Side-chain changes in a nanobody modelled against the toxin RelE

The target is the addiction module toxin RelE from Bacillota, or possibly one domain of it.

Target sequence: MNKITFESYKRKNGHDEFIEWIQKLPKKDSAKLLRIIKETEVNGMLVAQRLKWVKKIDTNLYELRSKVGSNIQRAIYFHVVNGRYVITHGFTKKNAKTPLHEIEHAKEIRKEWYNHEN

Starting nanobody, numbered sequentially along the chain: QVQLQESGGGLVQAGGSLRLSCTVSGRTFSTLVMGWFRQAAGKGREFVAAMNLLSGDTYHTDSVKGRFTISKDSAKNTMYLQMNSLKPEDTAVYYCAHAKGLTGDPYNPDSYNWGQGTQVTVSS

Co-folded model of the target and the binder:
């Protein structure tokens, strides 16, 4: 079975939006989101879907889902090939639905990623 | 492709110090774990030290605790291993390690991409 690997998009100037965001979260929130990412890498997407850690939000866009008390964190990612996945960014959820601007931002990052790789 | 270049190795007398550097270049992945492994002649690669970039937590194998310090300069994309109070048993090729993904087991050599290695030789 192929190993699942998450990476986060790092711009040429060295900025990684996901890493910069997660560093500012409360320790319990960042620790839980990172544990969910690690457990998804270890257990696979089928298990992650059953545990409601991941959800499809658009064509080749998915979210990792984490909650600590009333604090709701999301990380949007897309699939590249085989077991390779790229996180575009994270955000703190304030509404029941993922805001449209977060989905559009993820699409912009995915486009940048593909142009960068070509 | 991630490219890792180690430097700073060499010959040093027991009790001396060396600072190893690892520069990360090429297409890079953001990762939470970077580290150092070493390989003595005729032996497998062994864990030396690792750093979680988010928490700043460091992990060291018991034989180097208190003597080796891992650190990173984010502005230069460079990781360091400061090696003090060197002993002959520290003689090995030292490899910089960059996790293959965002997370991973810091102690597992299969979780990493590797550099070419730099030789450290500690004479008595």
């Amino acid at each position: 079975m192929n190993k699942i690997t998450f990476e986060s998009y790092k711009r040429k100037n060295g900025h990684d939006e996901f890493i910069e965001w997660i560093q500012k979260l409360p320790k319990k929130d960042s620790a839980k989101l990172l544990r969910i990412i690690k457990e998804t890498e270890v257990n696979g997407m089928l298990v992650a879907q059953r545990l409601k850690w991941v959800k499809k939000i658009d064509t080749n866009l998915y979210e990792l889902r984490s909650k600590v008390g009333s604090n709701i964190q999301r990380a949007i990612y897309f699939h590249v090939v085989n077991g390779r996945y790229v996180i575009t960014h994270g955000f703190t959820k304030k509404n029941a639905k993922t805001p449209l601007h977060e989905i559009e931002h993820a699409k912009e990052i995915r486009k940048e990623w593909y142009n960068h790789e070509n | 492709q991630v490219q890792l270049q180690e430097s700073g190795g060499g010959l040093v007398q027991a009790g001396g110090s060396l600072r190893l550097s690892c520069t990360v270049s090429g297409r890079t992945f953001s990762t939470l774990v970077m580290g150092w492994f070493r390989q003595a002649a005729g032996k497998g690669r062994e864990f030396v030290a690792a750093m979680n970039l988010l928490s700043g937590d460091t992990y060291h194998t018991d034989s180097v605790k208190g003597r080796f310090t891992i650190s990173k300069d984010s502005a230069k994309n460079t990781m360091y291993l400061q090696m003090n109070s060197l002993k002959p048993e520290d003689t090995a090729v030292y490899y910089c390690a960059h996790a293959k993904g965002l997370t991973g087991d810091p102690y597992n050599p299969d979780s990493y991409n590797w550099g070419q290695g730099t030789q450290v030789t500690v004479s008595s």

Every structure here is a prediction, and every statement about binding is inferred from those structures without any measurement.

The first variant carries R27K and S30L in the nanobody's CDR1. Arg27 forms a salt bridge with target Glu117, while Ser30 hydrogen-bonds to target Asp16 and rests against it and Ile19. Predicted binding is greatly reduced relative to the starting design, and the model finds no reliable pose. Lysine keeps the charge, but leucine cannot hydrogen-bond through its side chain and may be too bulky beside the aspartate.

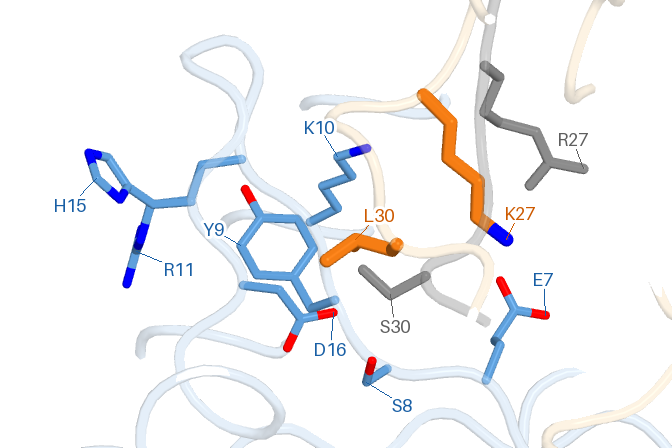
R27K and S30L overlaid on the earlier pose near target Lys10 and Asp16, with old side chains gray, new ones orange and target residues blue. In every panel, a dashed line is a polar contact in that particular model; a bond that most other predictions lack is treated as absent in the text.

Again from the starting design, L102G and S111G remove two CDR3 side chains. Leu102 pairs backbone to backbone with Phe6 in a target strand and packs against Phe6 and Phe18; Ser111 only grazes target Lys3. This variant is less likely to bind, by the model, and its placement is uncertain. Glycine could still pair through its backbone, but it offers no hydrophobic side chain and probably loosens the loop.

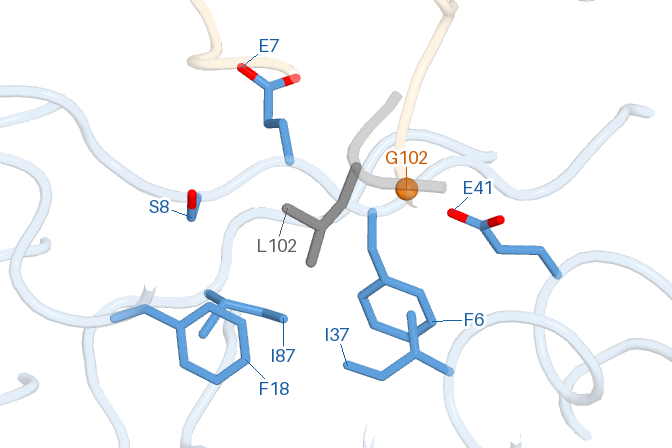
L102G overlaid on the earlier pose beside target Phe6 and Phe18.

G101Y, L102D and T103R rewrite three consecutive CDR3 positions. Gly101 brushes target Thr5 and Phe6, Leu102 holds the strand contact, and Thr103 hydrogen-bonds to target Glu41. Together they are predicted to diminish binding sharply, leaving no dependable pose. Burying an aspartate between phenylalanines is a plausible cost, though either large neighbour could also crowd the site.

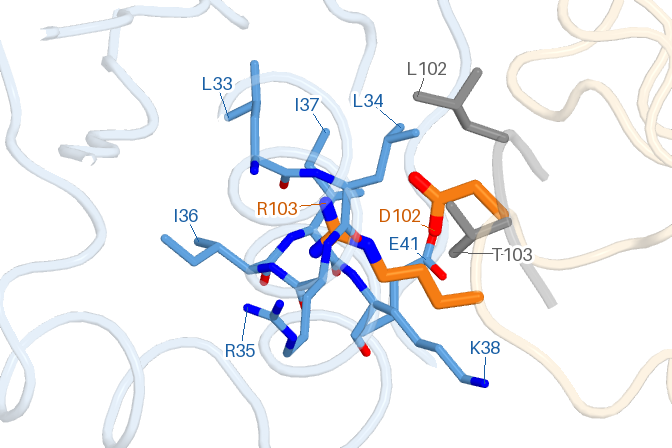
L102D and T103R overlaid on the earlier pose near target Leu34, Ile37 and Glu41.

S30A and T103E replace the hydroxyl side chains that bond to target Asp16 and Glu41, respectively. Predicted binding is reduced, and the starting design remains the current lead. No trustworthy complex emerges, but alanine would lose the first hydrogen bond and glutamate would face a like charge.

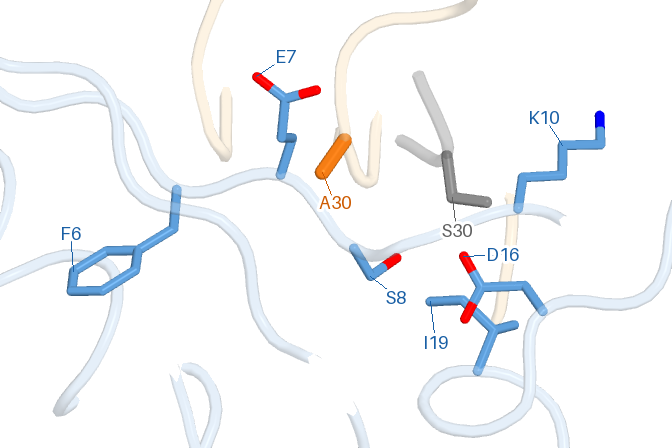
S30A overlaid on the earlier pose beside target Asp16 and Ile19.

The next variant combines F29K with T103F. Phe29 lies against target Glu7, and Thr103 bonds to target Glu41. Predicted binding is greatly improved, and this becomes the current lead. Lys29 forms a salt bridge with Glu7, despite the like charge of target Arg84 nearby. Phe103 gives up the hydrogen bond and packs on Leu34, Ile37 and Lys38 of a target helix. Elsewhere, the backbone of Thr28 bonds to target Lys10, and Asp105 pairs with target Lys3. Both changes appear to match their surroundings better, with a positive charge at an acid and a ring on a largely nonpolar patch, but their shares cannot be separated.

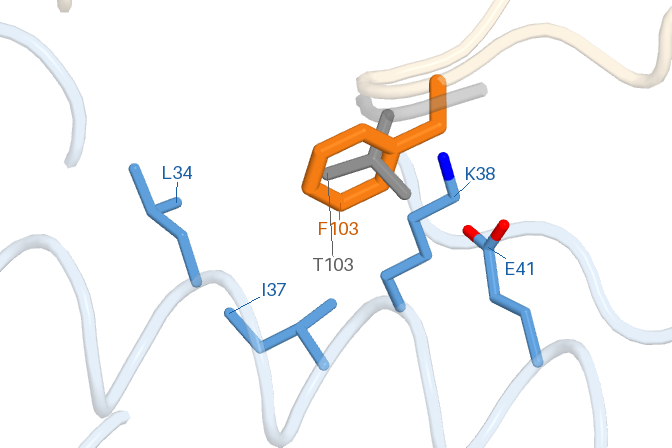
T103F with target Leu34, Ile37, Lys38 and Glu41.

L32V, L54I and A99P alter one residue in each CDR. In the current lead, Leu32 touches target Leu34, Leu54 touches target Gln23, and Ala99 has no persistent contact. The variant is more likely to bind, by the model, and all three changes are carried forward. Val32 keeps the Leu34 contact, while Ile54 reaches target Ile19, Ile22, Gln23 and Leu34; Lys29 also packs against target Glu7. The smaller valine may leave room for isoleucine to settle between the helical side chains. Pro99 stays off the target, so any contribution is probably through loop shape.

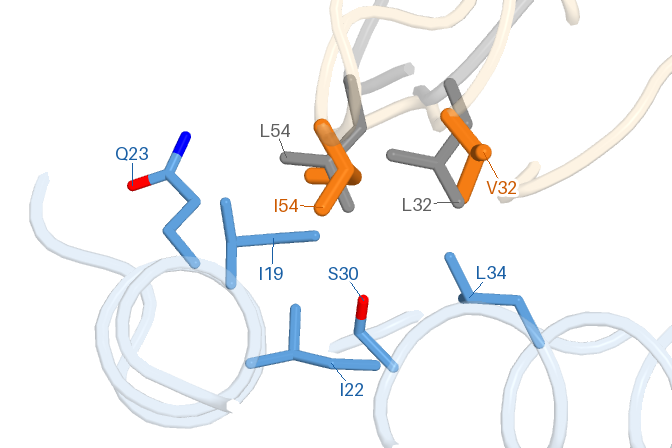
L54I and L32V with target Ile19, Ile22, Gln23 and Leu34.

V32L and F103T restore two starting residues. Val32 contacts target Leu34, and Phe103 here covers target Leu34, Ile37, Lys38 and Glu41. The pair is predicted to diminish binding substantially. Thr103 regains the Glu41 hydrogen bond but packs only on Lys38. Leu32 still touches Leu34, yet Ile54 loses both that residue and target Ile19. New contacts from Ser55 to target Lys27 and from Leu102 to target Ser8 and Phe18 apparently cannot make up for the lost hydrophobic packing.

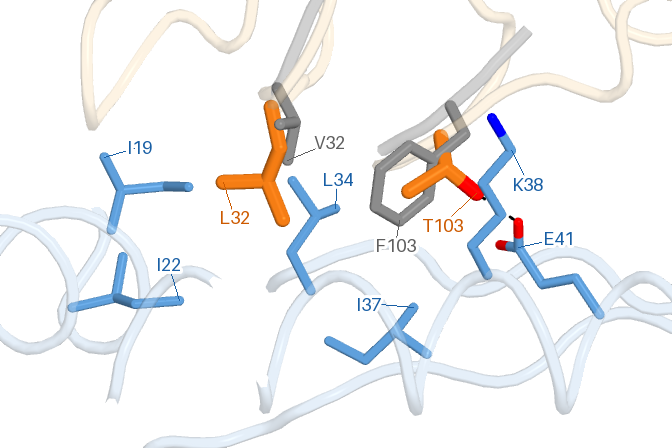
F103T and V32L with target Ile19, Leu34, Ile37, Lys38 and Glu41.

L102R and F103V change adjacent CDR3 residues: Leu102, which pairs with target Phe6 and packs on Phe6 and Glu7, and Phe103, which lies on the helix. By the model, this variant is far less likely to bind, and it has no settled pose. Arginine would bring a charge into a mostly nonpolar site, while valine is probably too short to replace the ring.

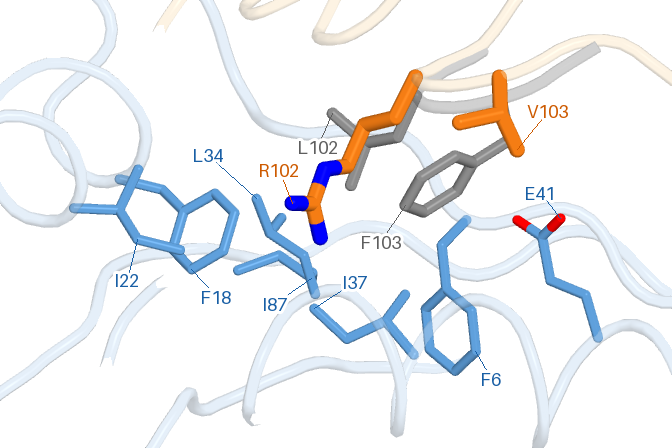
L102R and F103V overlaid on the earlier pose near target Phe6, Phe18, Leu34 and Ile37.

T28F and D105Y introduce aromatic residues in CDR1 and CDR3. Thr28 hydrogen-bonds to target Lys10 through both backbone and side chain, whereas Asp105 has no lasting contact in the current lead. Predicted binding is improved, and the variant takes over as the current lead. Phe28 retains only the backbone bond. Tyr105 packs on target Lys38 and Val42 and hydrogen-bonds to Glu41. The contacts point to tyrosine as the likelier contributor, since it extends coverage of the helix and supplies a hydroxyl for the glutamate, although neither change is tested alone.

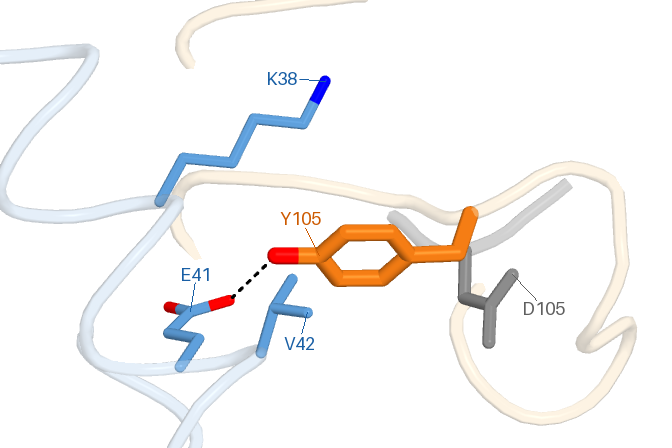
D105Y with target Lys38, Glu41 and Val42.

K29F, V32L and F103V are tried together. Lys29 holds the salt bridge to target Glu7, Val32 touches target Leu34, and Phe103 spans target Leu34, Ile37 and Lys38. Predicted binding is greatly reduced, and the model cannot place the nanobody with confidence. Removing a charge pair while shrinking the helix contact probably weakens two parts of the interface at once.

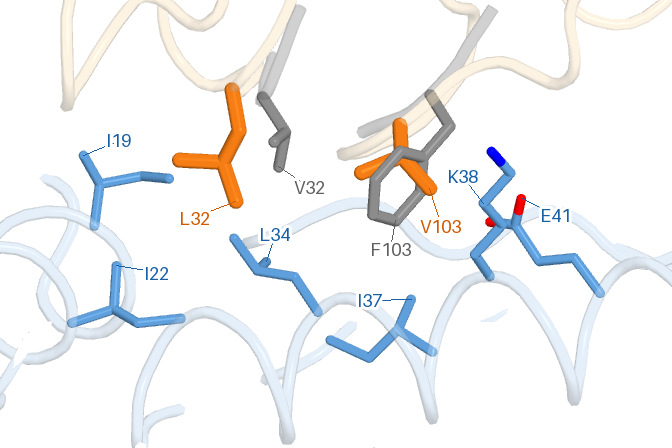
F103V and V32L with target Ile19, Leu34, Ile37 and Lys38.

Another variant joins V32L and F103T with G101S. Val32 and Phe103 share target Leu34, and Gly101 sits lightly against target Thr5 and Phe6. The combination is predicted to diminish binding markedly. Ser101 packs on Thr5, Leu32 keeps Leu34, and Leu102 gains target Ser8. Thr103 touches target Lys38 and bonds to Glu41, while Tyr105 loses its own bond to that glutamate and Ile54 loses target Ile19. The threonine seems to displace an existing hydrogen bond while leaving Ile37 without the ring's cover.

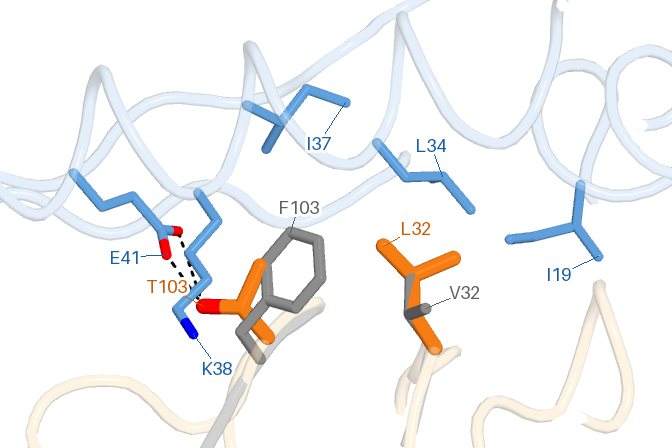
F103T and V32L with target Ile19, Leu34, Ile37 and Glu41.

L102T and F103E put polar residues in place of the leucine on target Phe6 and Glu7 and the phenylalanine on target Leu34, Ile37 and Lys38. The result is much less likely to bind, by the model, with no credible pose. Both sites would lose hydrophobic surface, and the glutamate may also be repelled by target Glu41.

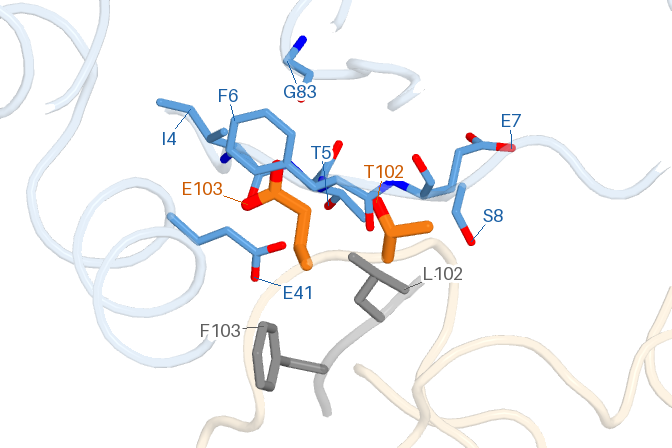
L102T and F103E overlaid on the earlier pose near target Phe6, Glu7 and Glu41.

L102Y and Y105E replace the leucine paired with target Phe6 and the tyrosine on target Lys38, Glu41 and Val42. Predicted binding is reduced by a wide margin. Tyr102 packs on target Phe6, Glu7, Phe18 and Ile37 and hydrogen-bonds to Ser8, but the backbone pairing with Phe6 disappears. Glu105 leaves the helix for a salt bridge with target Lys3, and Phe103 loses target Leu34 and Ile37. Either change may have shifted the loop, and the new contacts seem to be worth less than those they displace.

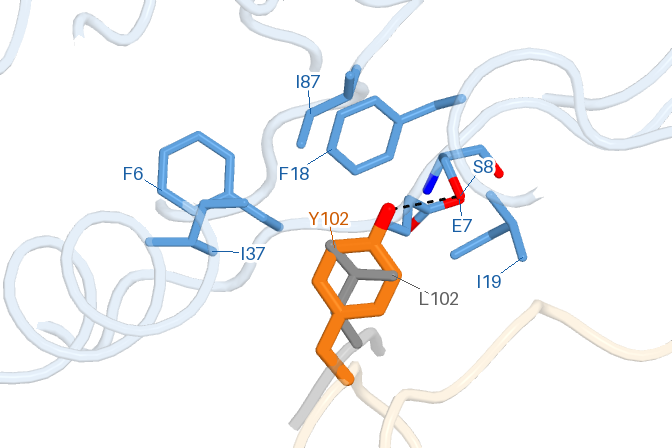
L102Y with target Phe6, Glu7, Ser8, Phe18 and Ile37.

G101T and Y105Q alter the glycine skimming target Thr5 and Phe6 and that same helix-bound tyrosine. This pair is predicted to diminish binding. Thr101 packs on Thr5, and the backbone of Gly104 gains a bond to target Lys38, but Gln105 makes only glancing contact with target Ile4, Thr5 and Lys38. A flexible amide appears to be a poor substitute for the ring and its hydroxyl.

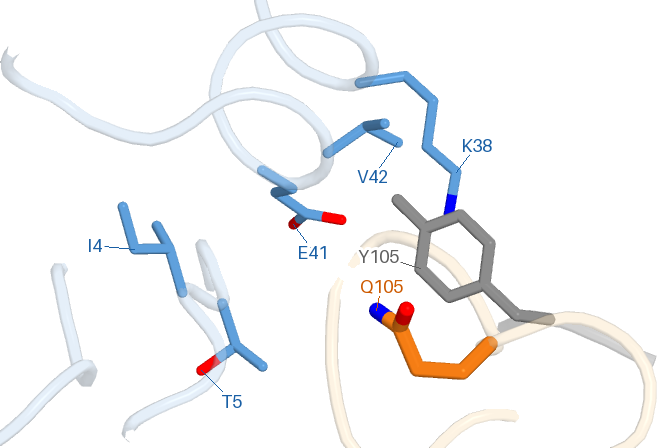
Y105Q with target Ile4, Thr5, Lys38, Glu41 and Val42.

F28W and D57I change CDR1 and CDR2. Phe28 bonds through its backbone to target Lys10, and Asp57 forms a salt bridge with target Lys27. Predicted binding is greatly reduced. Neither new residue keeps a stable contact, and Lys29 loses its salt bridge to target Glu7. Ser30 gains packing on target Asp16, while Arg27 moves against the like-charged target Lys10. The larger ring may rearrange CDR1, compounding the loss of the aspartate's charge pair.

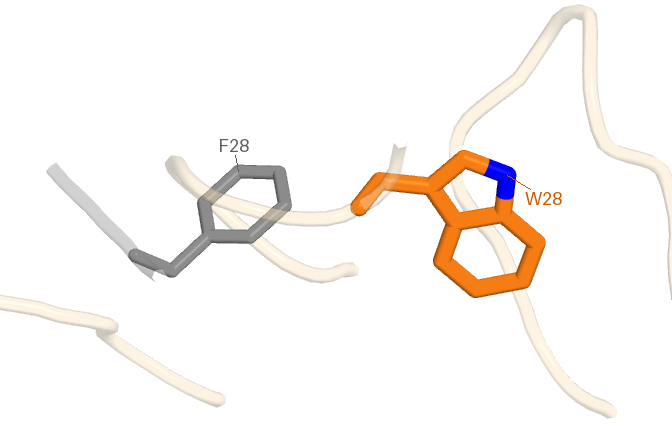
F28W with the earlier nanobody overlaid on the new pose and no target residue near enough to draw.

G101R and F103I replace the glycine beside target Thr5 and Phe6 and the ring on target Leu34, Ile37 and Lys38. The model makes this variant far less likely to bind and gives it no clear pose. Arginine may crowd the strand, and isoleucine, though hydrophobic, lacks the broad face of phenylalanine.

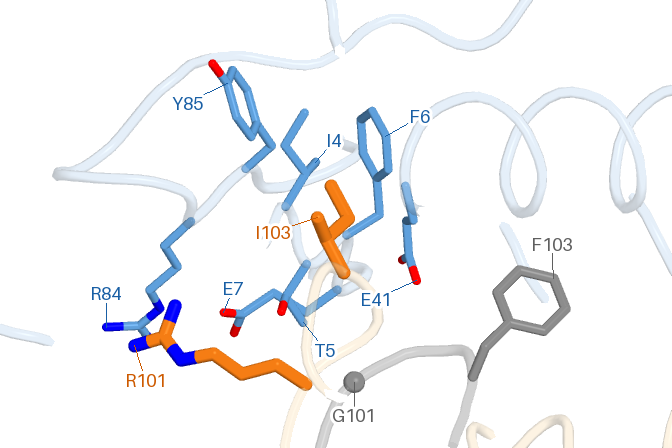
F103I and G101R overlaid on the earlier pose near target Thr5, Phe6, Glu41 and Arg84.

The best design overall is therefore the lead established by T28F and D105Y, which also carries F29K, L32V, L54I, A99P and T103F. Its modelled interface is confident, and its predicted binding is greatly improved over the starting design.

Final nanobody sequence: QVQLQESGGGLVQAGGSLRLSCTVSGRFKSTVVMGWFRQAAGKGREFVAAMNLISGDTYHTDSVKGRFTISKDSAKNTMYLQMNSLKPEDTAVYYCAHPKGLFGYPYNPDSYNWGQGTQVTVSS

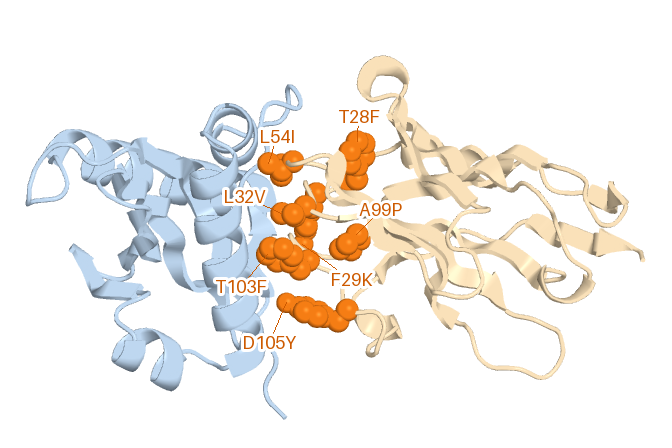
The whole final complex, with the target pale blue, the nanobody pale orange and side chains that differ from the start as orange spheres.

The predictions favor a hydrophobic centre anchored by CDR3. Leucine at nanobody position 102 packs on target Phe6 while pairing with its backbone, phenylalanine at 103 covers target Leu34, Ile37 and Lys38, and tyrosine at 105 reaches target Lys38 and Val42 and bonds to Glu41. Beside them, compact branched residues, Val32 and Ile54, suit target Leu34, with the isoleucine extending to Ile19, Ile22 and Gln23. Around this centre, the model favors matched polar partners: Lys29 for target Glu7, Ser30 for target Asp16, Asp57 for target Lys27, and the backbone at 28 for target Lys10.

The predictions disfavor variants with smaller or charged residues at 102 and 103, tyrosine at 102, polar replacements for Tyr105, any of the side chains tried in place of Gly101, a return to leucine at 32, or tryptophan at 28. Because every variant combines changes, these preferences are inferred from groups, and the most consistent is to keep the ring at 103 and the leucine beside it.